A binder that lies across β-strands and their neighboring loops has to solve a mixed chemical problem: it must cover exposed nonpolar side chains while leaving nearby charges and backbone groups with either water or a suitable partner. The target here, a YetF C-terminal domain-containing protein from Paenibacillus, presented such a surface to a helical minibinder of 94 residues. All structures and binding changes described below were predicted by computation, and none was observed experimentally.

Target sequence: MPAQIKYASLPLPLIMNGKVMDKNLEQISQTRFWLKNQIQFRGLKHFKEINLCTLDHKGRMYIVTGE

Starting binder sequence: HEGEEEDEDLNEDEEEIMMLFAQFIHAFADGDEKLARKHLRKLIKFASNSPRDAKRKLKKLFRQFQRQYAGEMTDEMREIFKEVWKLFEEYLDQ

A model of the two together, with the target as the first chain:
Amino acid sequence: MPAQIKYASLPLPLIMNGKVMDKNLEQISQTRFWLKNQIQFRGLKHFKEINLCTLDHKGRMYIVTGE
Amino acid sequence: HEGEEEDEDLNEDEEEIMMLFAQFIHAFADGDEKLARKHLRKLIKFASNSPRDAKRKLKKLFRQFQRQYAGEMTDEMREIFKEVWKLFEEYLDQ
Repeated sequence: MPAQIKYASLPLPLIMNGKVMDKNLEQISQTRFWLKNQIQFRGLKHFKEINLCTLDHKGRMYIVTGE
Repeated sequence: HEGEEEDEDLNEDEEEIMMLFAQFIHAFADGDEKLARKHLRKLIKFASNSPRDAKRKLKKLFRQFQRQYAGEMTDEMREIFKEVWKLFEEYLDQ
């Protein structure tokens, strides 16, 4: 079962300019391991490919890849 | 080991722009047109007072998002994106 997402701080960026926002992951009680799995399910391999990754209170994740 | 051709860290304006962008795209995804337009105006106002590099980063974000999610947009979403580009012409492209 996936961990519950905390609602108070969403929507949040989890990756900006290829760098993981660890403070934001901590706010939603998630890890870099969880985040890696999330992007891998979407066909991506590395955080550095991602310009922006956001998550909302409904669990929707948007990923904007760099060129 | 990762070979890191690291760009510099985001400055405070760029971080704020990305936070505001997140608020916009999720209101946009909810279909809450009024809230999405409110966040868009707030984002454009903030960016208009930001350095040129931050404005370019915001424009790139909008372009990338539109391209990557074009097939999932409703007619209402496409209308909001026409407003995005008008606001760039009016306030951000210098």

The first candidate carried Met19Glu, in binder helix 1, where the methionine had rested against target Pro13 and Met16. The binder bearing this mutation was predicted to engage the target far less tightly than the starting design. No reliable bound arrangement emerged. A carboxylate is costly to strip of water, and these nonpolar neighbors probably offered nothing in return.

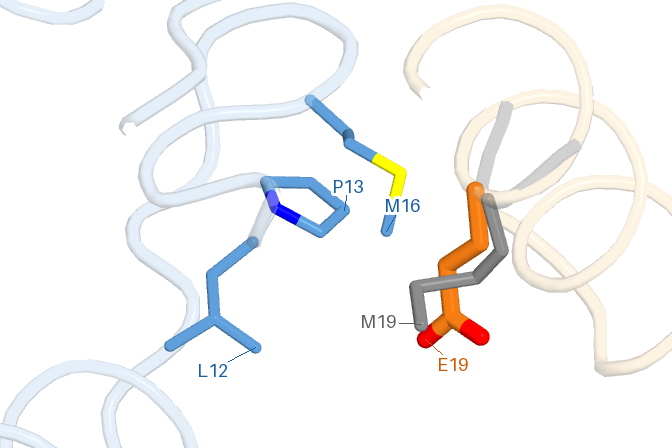
Met19Glu, with the old binder side chain in gray, the new one in orange, and target Leu12, Pro13 and Met16 in blue. Throughout, dashed lines are the polar contacts of just the one model drawn; the text follows the consensus of the predictions, so the two can differ.

Glu15Ile + Gln23His changed two helix 1 residues that had only grazed target Met16 and Pro11, respectively. After these mutations, the binder was expected to bind tighter, and it became the best design so far. Ile15 now packed against target Met16, and His23 against target Pro11. A branched hydrocarbon suits methionine and a flat ring can stack on proline, so either mutation, or both, could have supplied the gain.

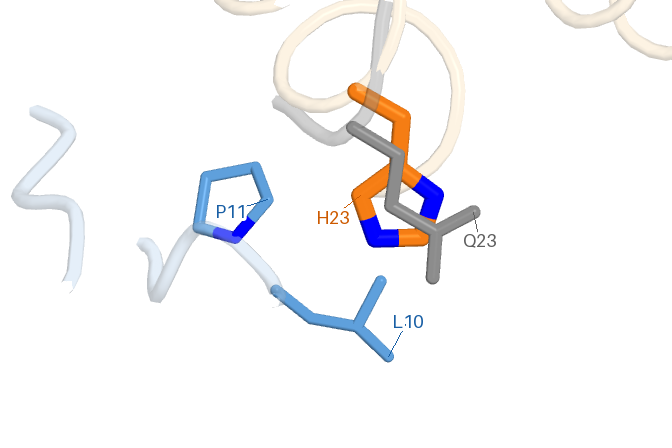
Gln23His beside target Leu10 and Pro11.

In helix 3, Arg67Gln + Gln68Glu replaced an arginine that brushed target Glu67 and a glutamine that hydrogen-bonded to both the backbone and side chain of target Thr65. Once the pair was introduced, the modelled interaction was severely undermined, and the binder could not be placed with confidence. Glutamate lacks the hydrogen-bond donor of glutamine, and both mutations made this region more negative near an acidic target residue. Either effect may have contributed.

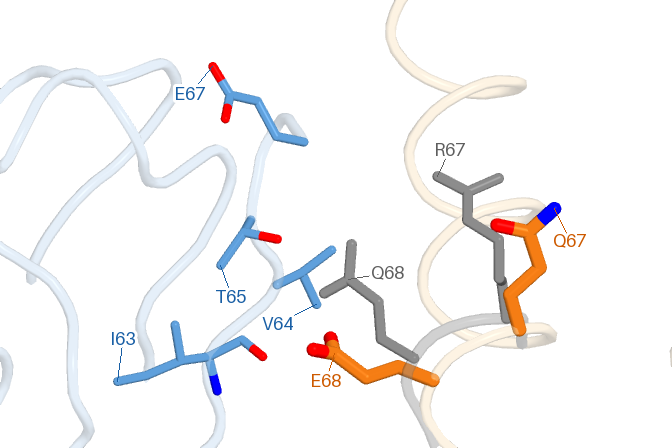
Arg67Gln + Gln68Glu near target Ile63, Val64, Thr65 and Glu67.

Ile15Tyr + Met18Leu altered two binder residues that lay against target Met16, with Met18 also reaching target Leu52. Following these mutations, the binder was predicted to bind much less tightly than the best design so far. Its position on the target was uncertain. The bulky tyrosine may have crowded the site, or branched leucine may have fitted poorly where flexible methionine had sat.

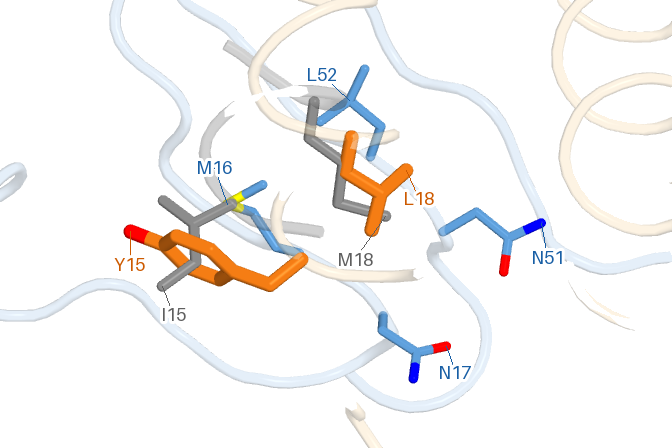
Ile15Tyr + Met18Leu with target Met16, Asn17, Asn51 and Leu52.

Tyr69Phe removed a single hydroxyl from helix 3. The tyrosine had packed against target Tyr62 and hydrogen-bonded to the backbone of target Ile63. The binder bearing phenylalanine was computed to engage the target far less tightly, with no dependable structure for the complex. Because the ring was retained, the result pointed to the hydroxyl, whose bond to the target strand plausibly held the helix in register.

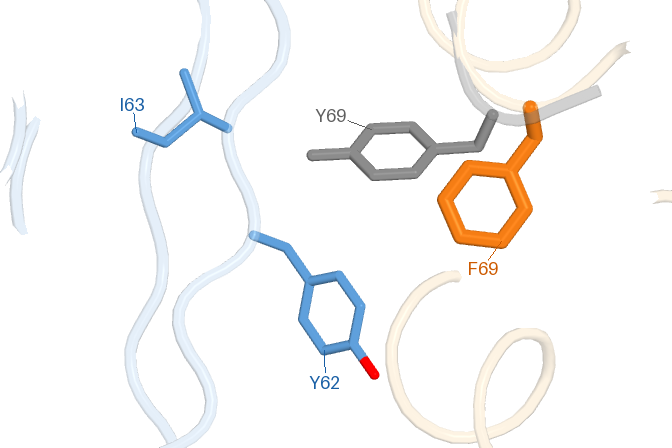
Tyr69Phe next to target Tyr62 and Ile63.

Leu10Val + Arg67Tyr changed a binder loop leucine that touched target Met16 and Asn17, along with the arginine at the fringe of target Glu67. After these mutations, the binder was expected to bind much more loosely. Neither new residue kept a steady contact, and binder Leu61 lost its packing with target Leu52. New hydrogen bonds ran from binder Lys57 to target Asn17 and Asn51, and from binder Gln68 to the backbone of target Ile63. The interface seemed to have shifted, gaining polar contacts that did not repay the lost packing.

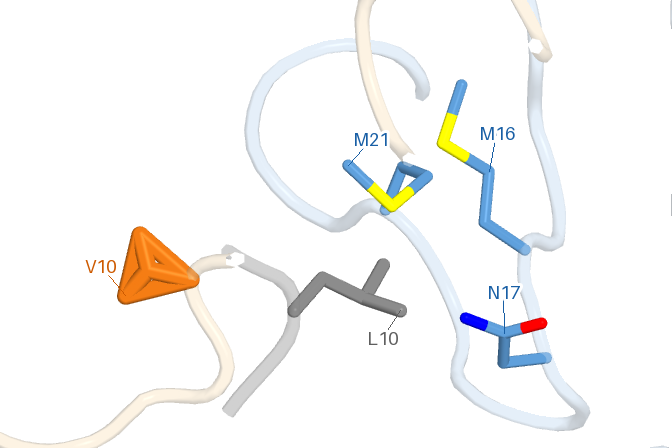
Leu10Val near target Met16, Asn17 and Met21.

Leu92Ala shortened a helix 4 residue that had no lasting contact with the target. Once it was made, the predicted interaction was weakened. Alanine made no steady contact either, so the interface did not explain the result. The leucine may have helped support the binder's own fold.

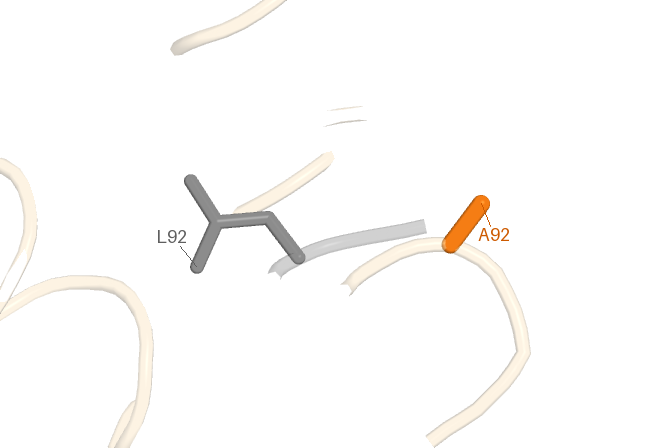
Leu92Ala, with the earlier binder superimposed on the new pose and no target residue near enough to draw.

Ile25Gln fell in helix 1, where isoleucine had leaned on target Tyr62. Following this mutation, the binder was predicted to bind far less tightly, and no trustworthy binding mode was found. The aromatic ring probably needed a nonpolar cover, whereas a buried amide would have required hydrogen-bond partners of its own.

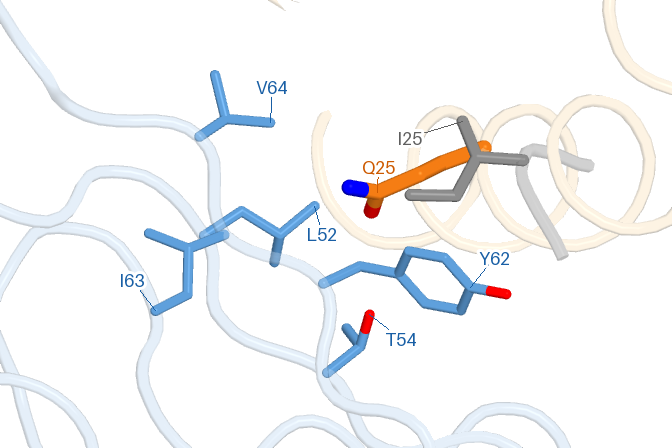
Ile25Gln among target Leu52, Thr54, Tyr62, Ile63 and Val64.

The next candidate was Glu5Asp + Leu10Ala + His23Leu. Binder Glu5 had skimmed target Lys19, Leu10 had covered target Met16 and Asn17, and His23 had sat on target Pro11. The binder bearing all three was modelled as engaging the target less tightly than the best design so far. Leu23 still met the proline, but Asp5 and Ala10 held no persistent contacts. Shortening binder residue 10 had again accompanied a loss, which suggested that its reach mattered, although it was never changed alone.

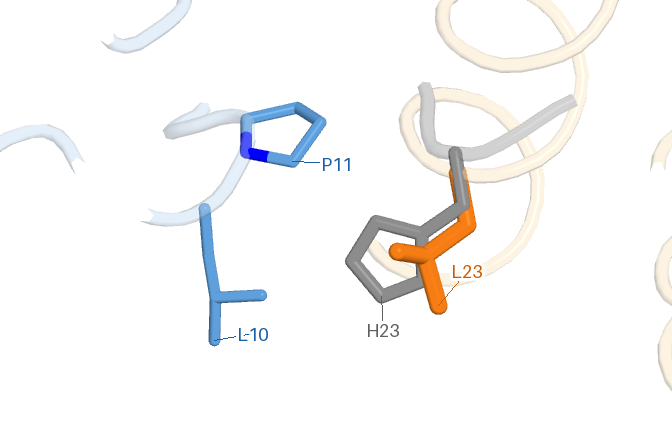
His23Leu beside target Leu10 and Pro11.

Met18Thr replaced the helix 1 methionine that spanned target Met16 and Leu52. After this mutation, the binder was expected to bind more loosely. Threonine still touched both partners, but binder Leu10 lost contact with target Asn17. A short, polar, β-branched residue probably filled the space less well, and it is also less favorable in a helix.

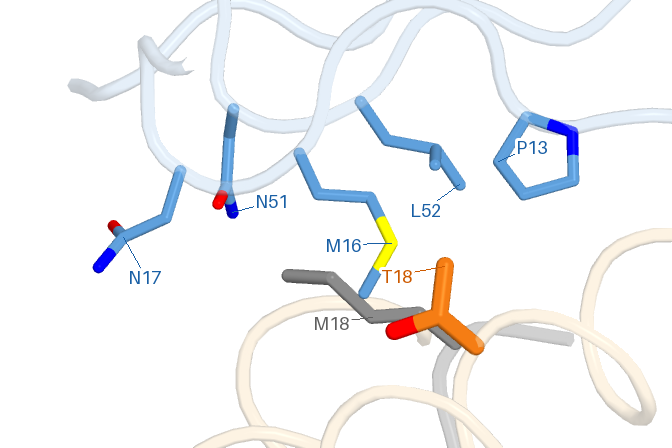
Met18Thr with target Pro13, Met16, Asn17, Asn51 and Leu52.

Met18Phe + Gln68Asn + Leu87Val changed that same methionine, the glutamine bonded to target Thr65, and a helix 4 leucine with no regular target partner. Once these were made, the computed interaction was strengthened, and all three were carried forward in the new best design so far. Phe18 packed against target Asn51 as well as Met16 and Leu52, Asn68 kept only the bond to the backbone of target Thr65, and Val87 stayed out of the interface. Binder Gln64 exchanged its hydrogen bond to that threonine for packing, while binder Ile15 and Ala22 eased away from target Met16 and Thr54. The broader coverage by phenylalanine was a plausible source of the gain, but no candidate isolated it.

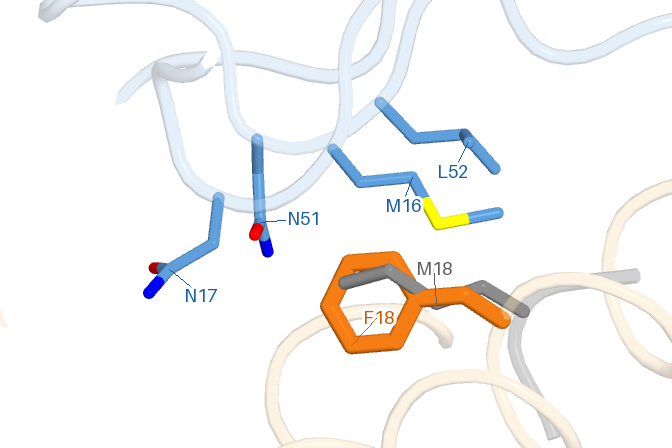
Met18Phe with target Met16, Asn17, Asn51 and Leu52.

On this background, Met19Glu + Glu89Lys replaced the methionine over target Pro13 and Met16 and a helix 4 glutamate outside the interface. Following these mutations, the binder was predicted to bind less tightly. Glu19 retained target Met16 but lost Pro13, while binder Ala22 and Ala29 gained packing with target Thr54 and Arg60, respectively. As with Met19Glu alone, charge beside a nonpolar patch was a likely cost, though the share due to Lys89 was unknown.

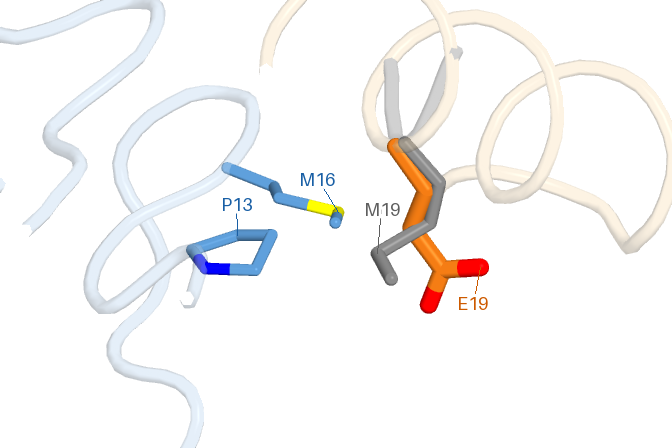
Met19Glu beside target Pro13 and Met16.

Ala22Tyr + Ala29Glu + Tyr69Phe involved helices 1 and 3. Binder Ala22 had lightly touched target Pro11 and Thr54, Ala29 had made a backbone hydrogen bond to target Arg60 and packed against target Tyr62, and Tyr69 had engaged target Tyr62 and Ile63. The binder bearing this set was predicted to engage the target far less tightly, and its placement was unresolved. Tyr69Phe had already been damaging alone and could have accounted for the loss, so little could be concluded about the other two.

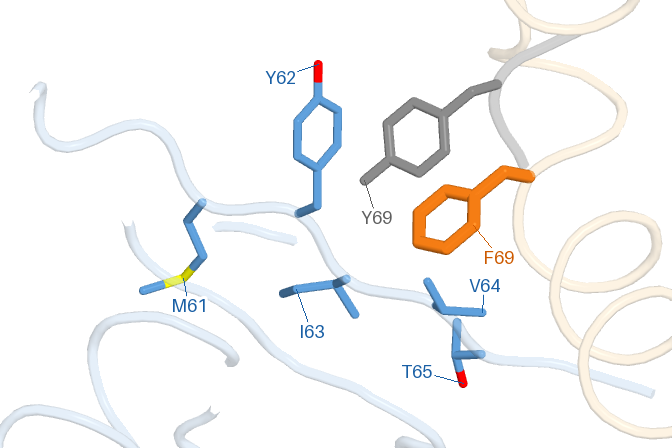
Tyr69Phe, overlaid on the earlier design's pose, with target residues Met61 through Thr65.

Ala29Met changed only the alanine beside target Arg60 and Tyr62. After this mutation, the binder was expected to bind tighter, and it became the best design so far. Met29 packed against target Tyr62, although the backbone hydrogen bond to the arginine was gone. The longer, polarizable side chain probably covered the aromatic ring well enough to outweigh that loss.

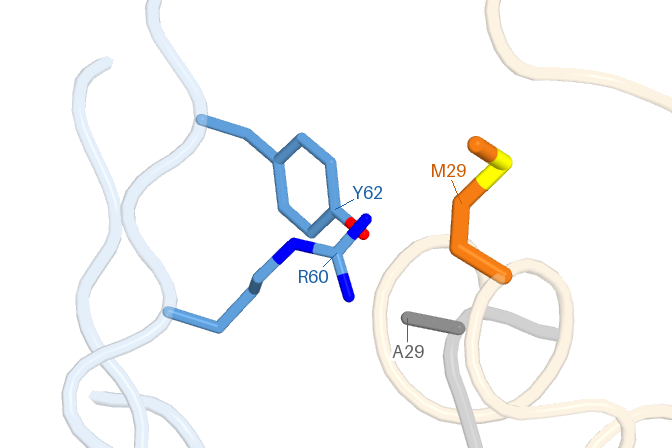
Ala29Met next to target Arg60 and Tyr62.

Asp7Asn + Phe65Gln + Glu72Tyr replaced a helix 3 phenylalanine seated on target Tyr62 and Val64, together with binder Asp7 and Glu72, which had only glancing contact with target Lys48 and Arg60, respectively. Once these were made, the modelled interaction was badly undermined, leaving no credible bound geometry. Exchanging a packed aromatic ring for an amide was the likeliest cause, though the peripheral mutations could not be excluded.

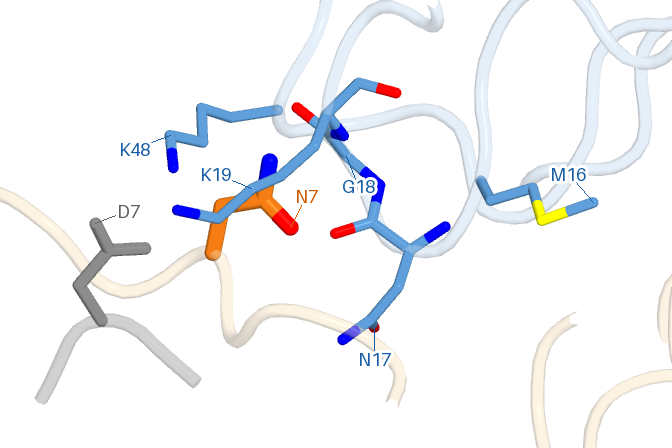
Asp7Asn, overlaid on the earlier design's pose, near target Met16, Asn17, Gly18, Lys19 and Lys48.

His26Trp + Phe65Asp changed the same phenylalanine and a helix 1 histidine that had nestled among target Pro11, Thr54, Leu55, Asp56 and Tyr62, hydrogen-bonding to the threonine and aspartate. Following these mutations, the binder was predicted to bind far less tightly, and no new contacts could be assigned with confidence. Tryptophan is larger than histidine and cannot reproduce its pair of ring nitrogens, while aspartate would have put a charge against nonpolar surface. Either might have been enough.

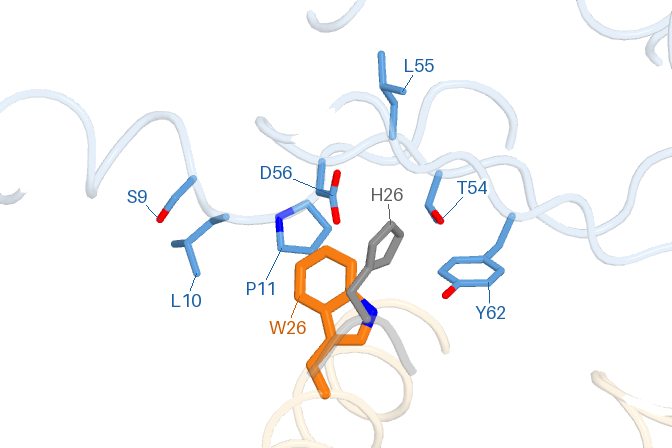
His26Trp, overlaid on the earlier design's pose, with target residues including Pro11, Thr54, Leu55, Asp56 and Tyr62.

The best design overall carried Glu15Ile + Met18Phe + Gln23His + Ala29Met + Gln68Asn + Leu87Val. It was predicted to bind far more tightly than the starting design, through a confidently modelled interface in which binder Ile15 and Ala22 again packed against target Met16 and Thr54.

Final binder sequence: HEGEEEDEDLNEDEIEIFMLFAHFIHAFMDGDEKLARKHLRKLIKFASNSPRDAKRKLKKLFRQFQRNYAGEMTDEMREIFKEVWKVFEEYLDQ

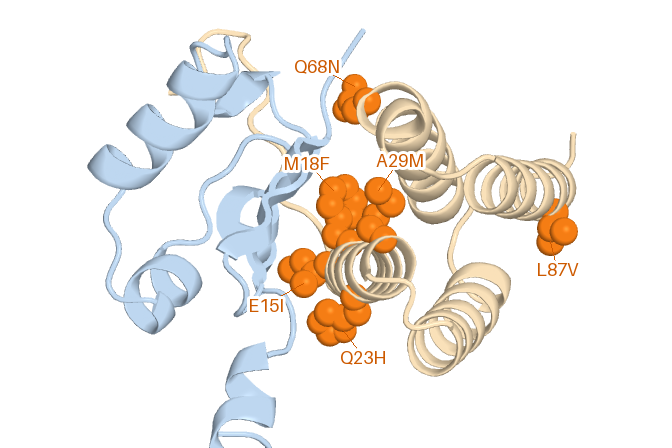
The final complex, with the target in pale blue, the binder in pale orange and the side chains that differ from the start as orange spheres.

Taken together, the predictions favored a binder that covered two nonpolar regions of this target. Around target Met16 and Leu52, that meant substantial hydrophobic side chains, supplied by binder Leu10, Ile15, Phe18, Phe21 and Leu61, with methionine preferred to glutamate at nearby position 19. Around target Tyr62 and Val64, it meant the nonpolar and aromatic groups of binder Ile25, Met29, Phe65 and Tyr69. Binder His23 added a ring over target Pro11.

The favored design also kept well-placed polar groups: binder His26 bonded to target Thr54 and Asp56, the binder Tyr69 hydroxyl to the backbone of target Ile63, and the amides of binder Gln64 and Asn68 to target Asn51 and the backbone around Thr65. Binder Asp9 and Asp30 formed salt bridges with target Lys19 and Lys58. The predictions argued most directly against glutamate at binder position 19, glutamine at 25, threonine at 18, removing the hydroxyl at 69, and trimming Leu92 despite its place outside the interface. With less certainty, because the mutations came in groups, they disfavored shortening binder Leu10, enlarging His26, making position 65 polar or charged, and adding net negative charge at positions 67 and 68.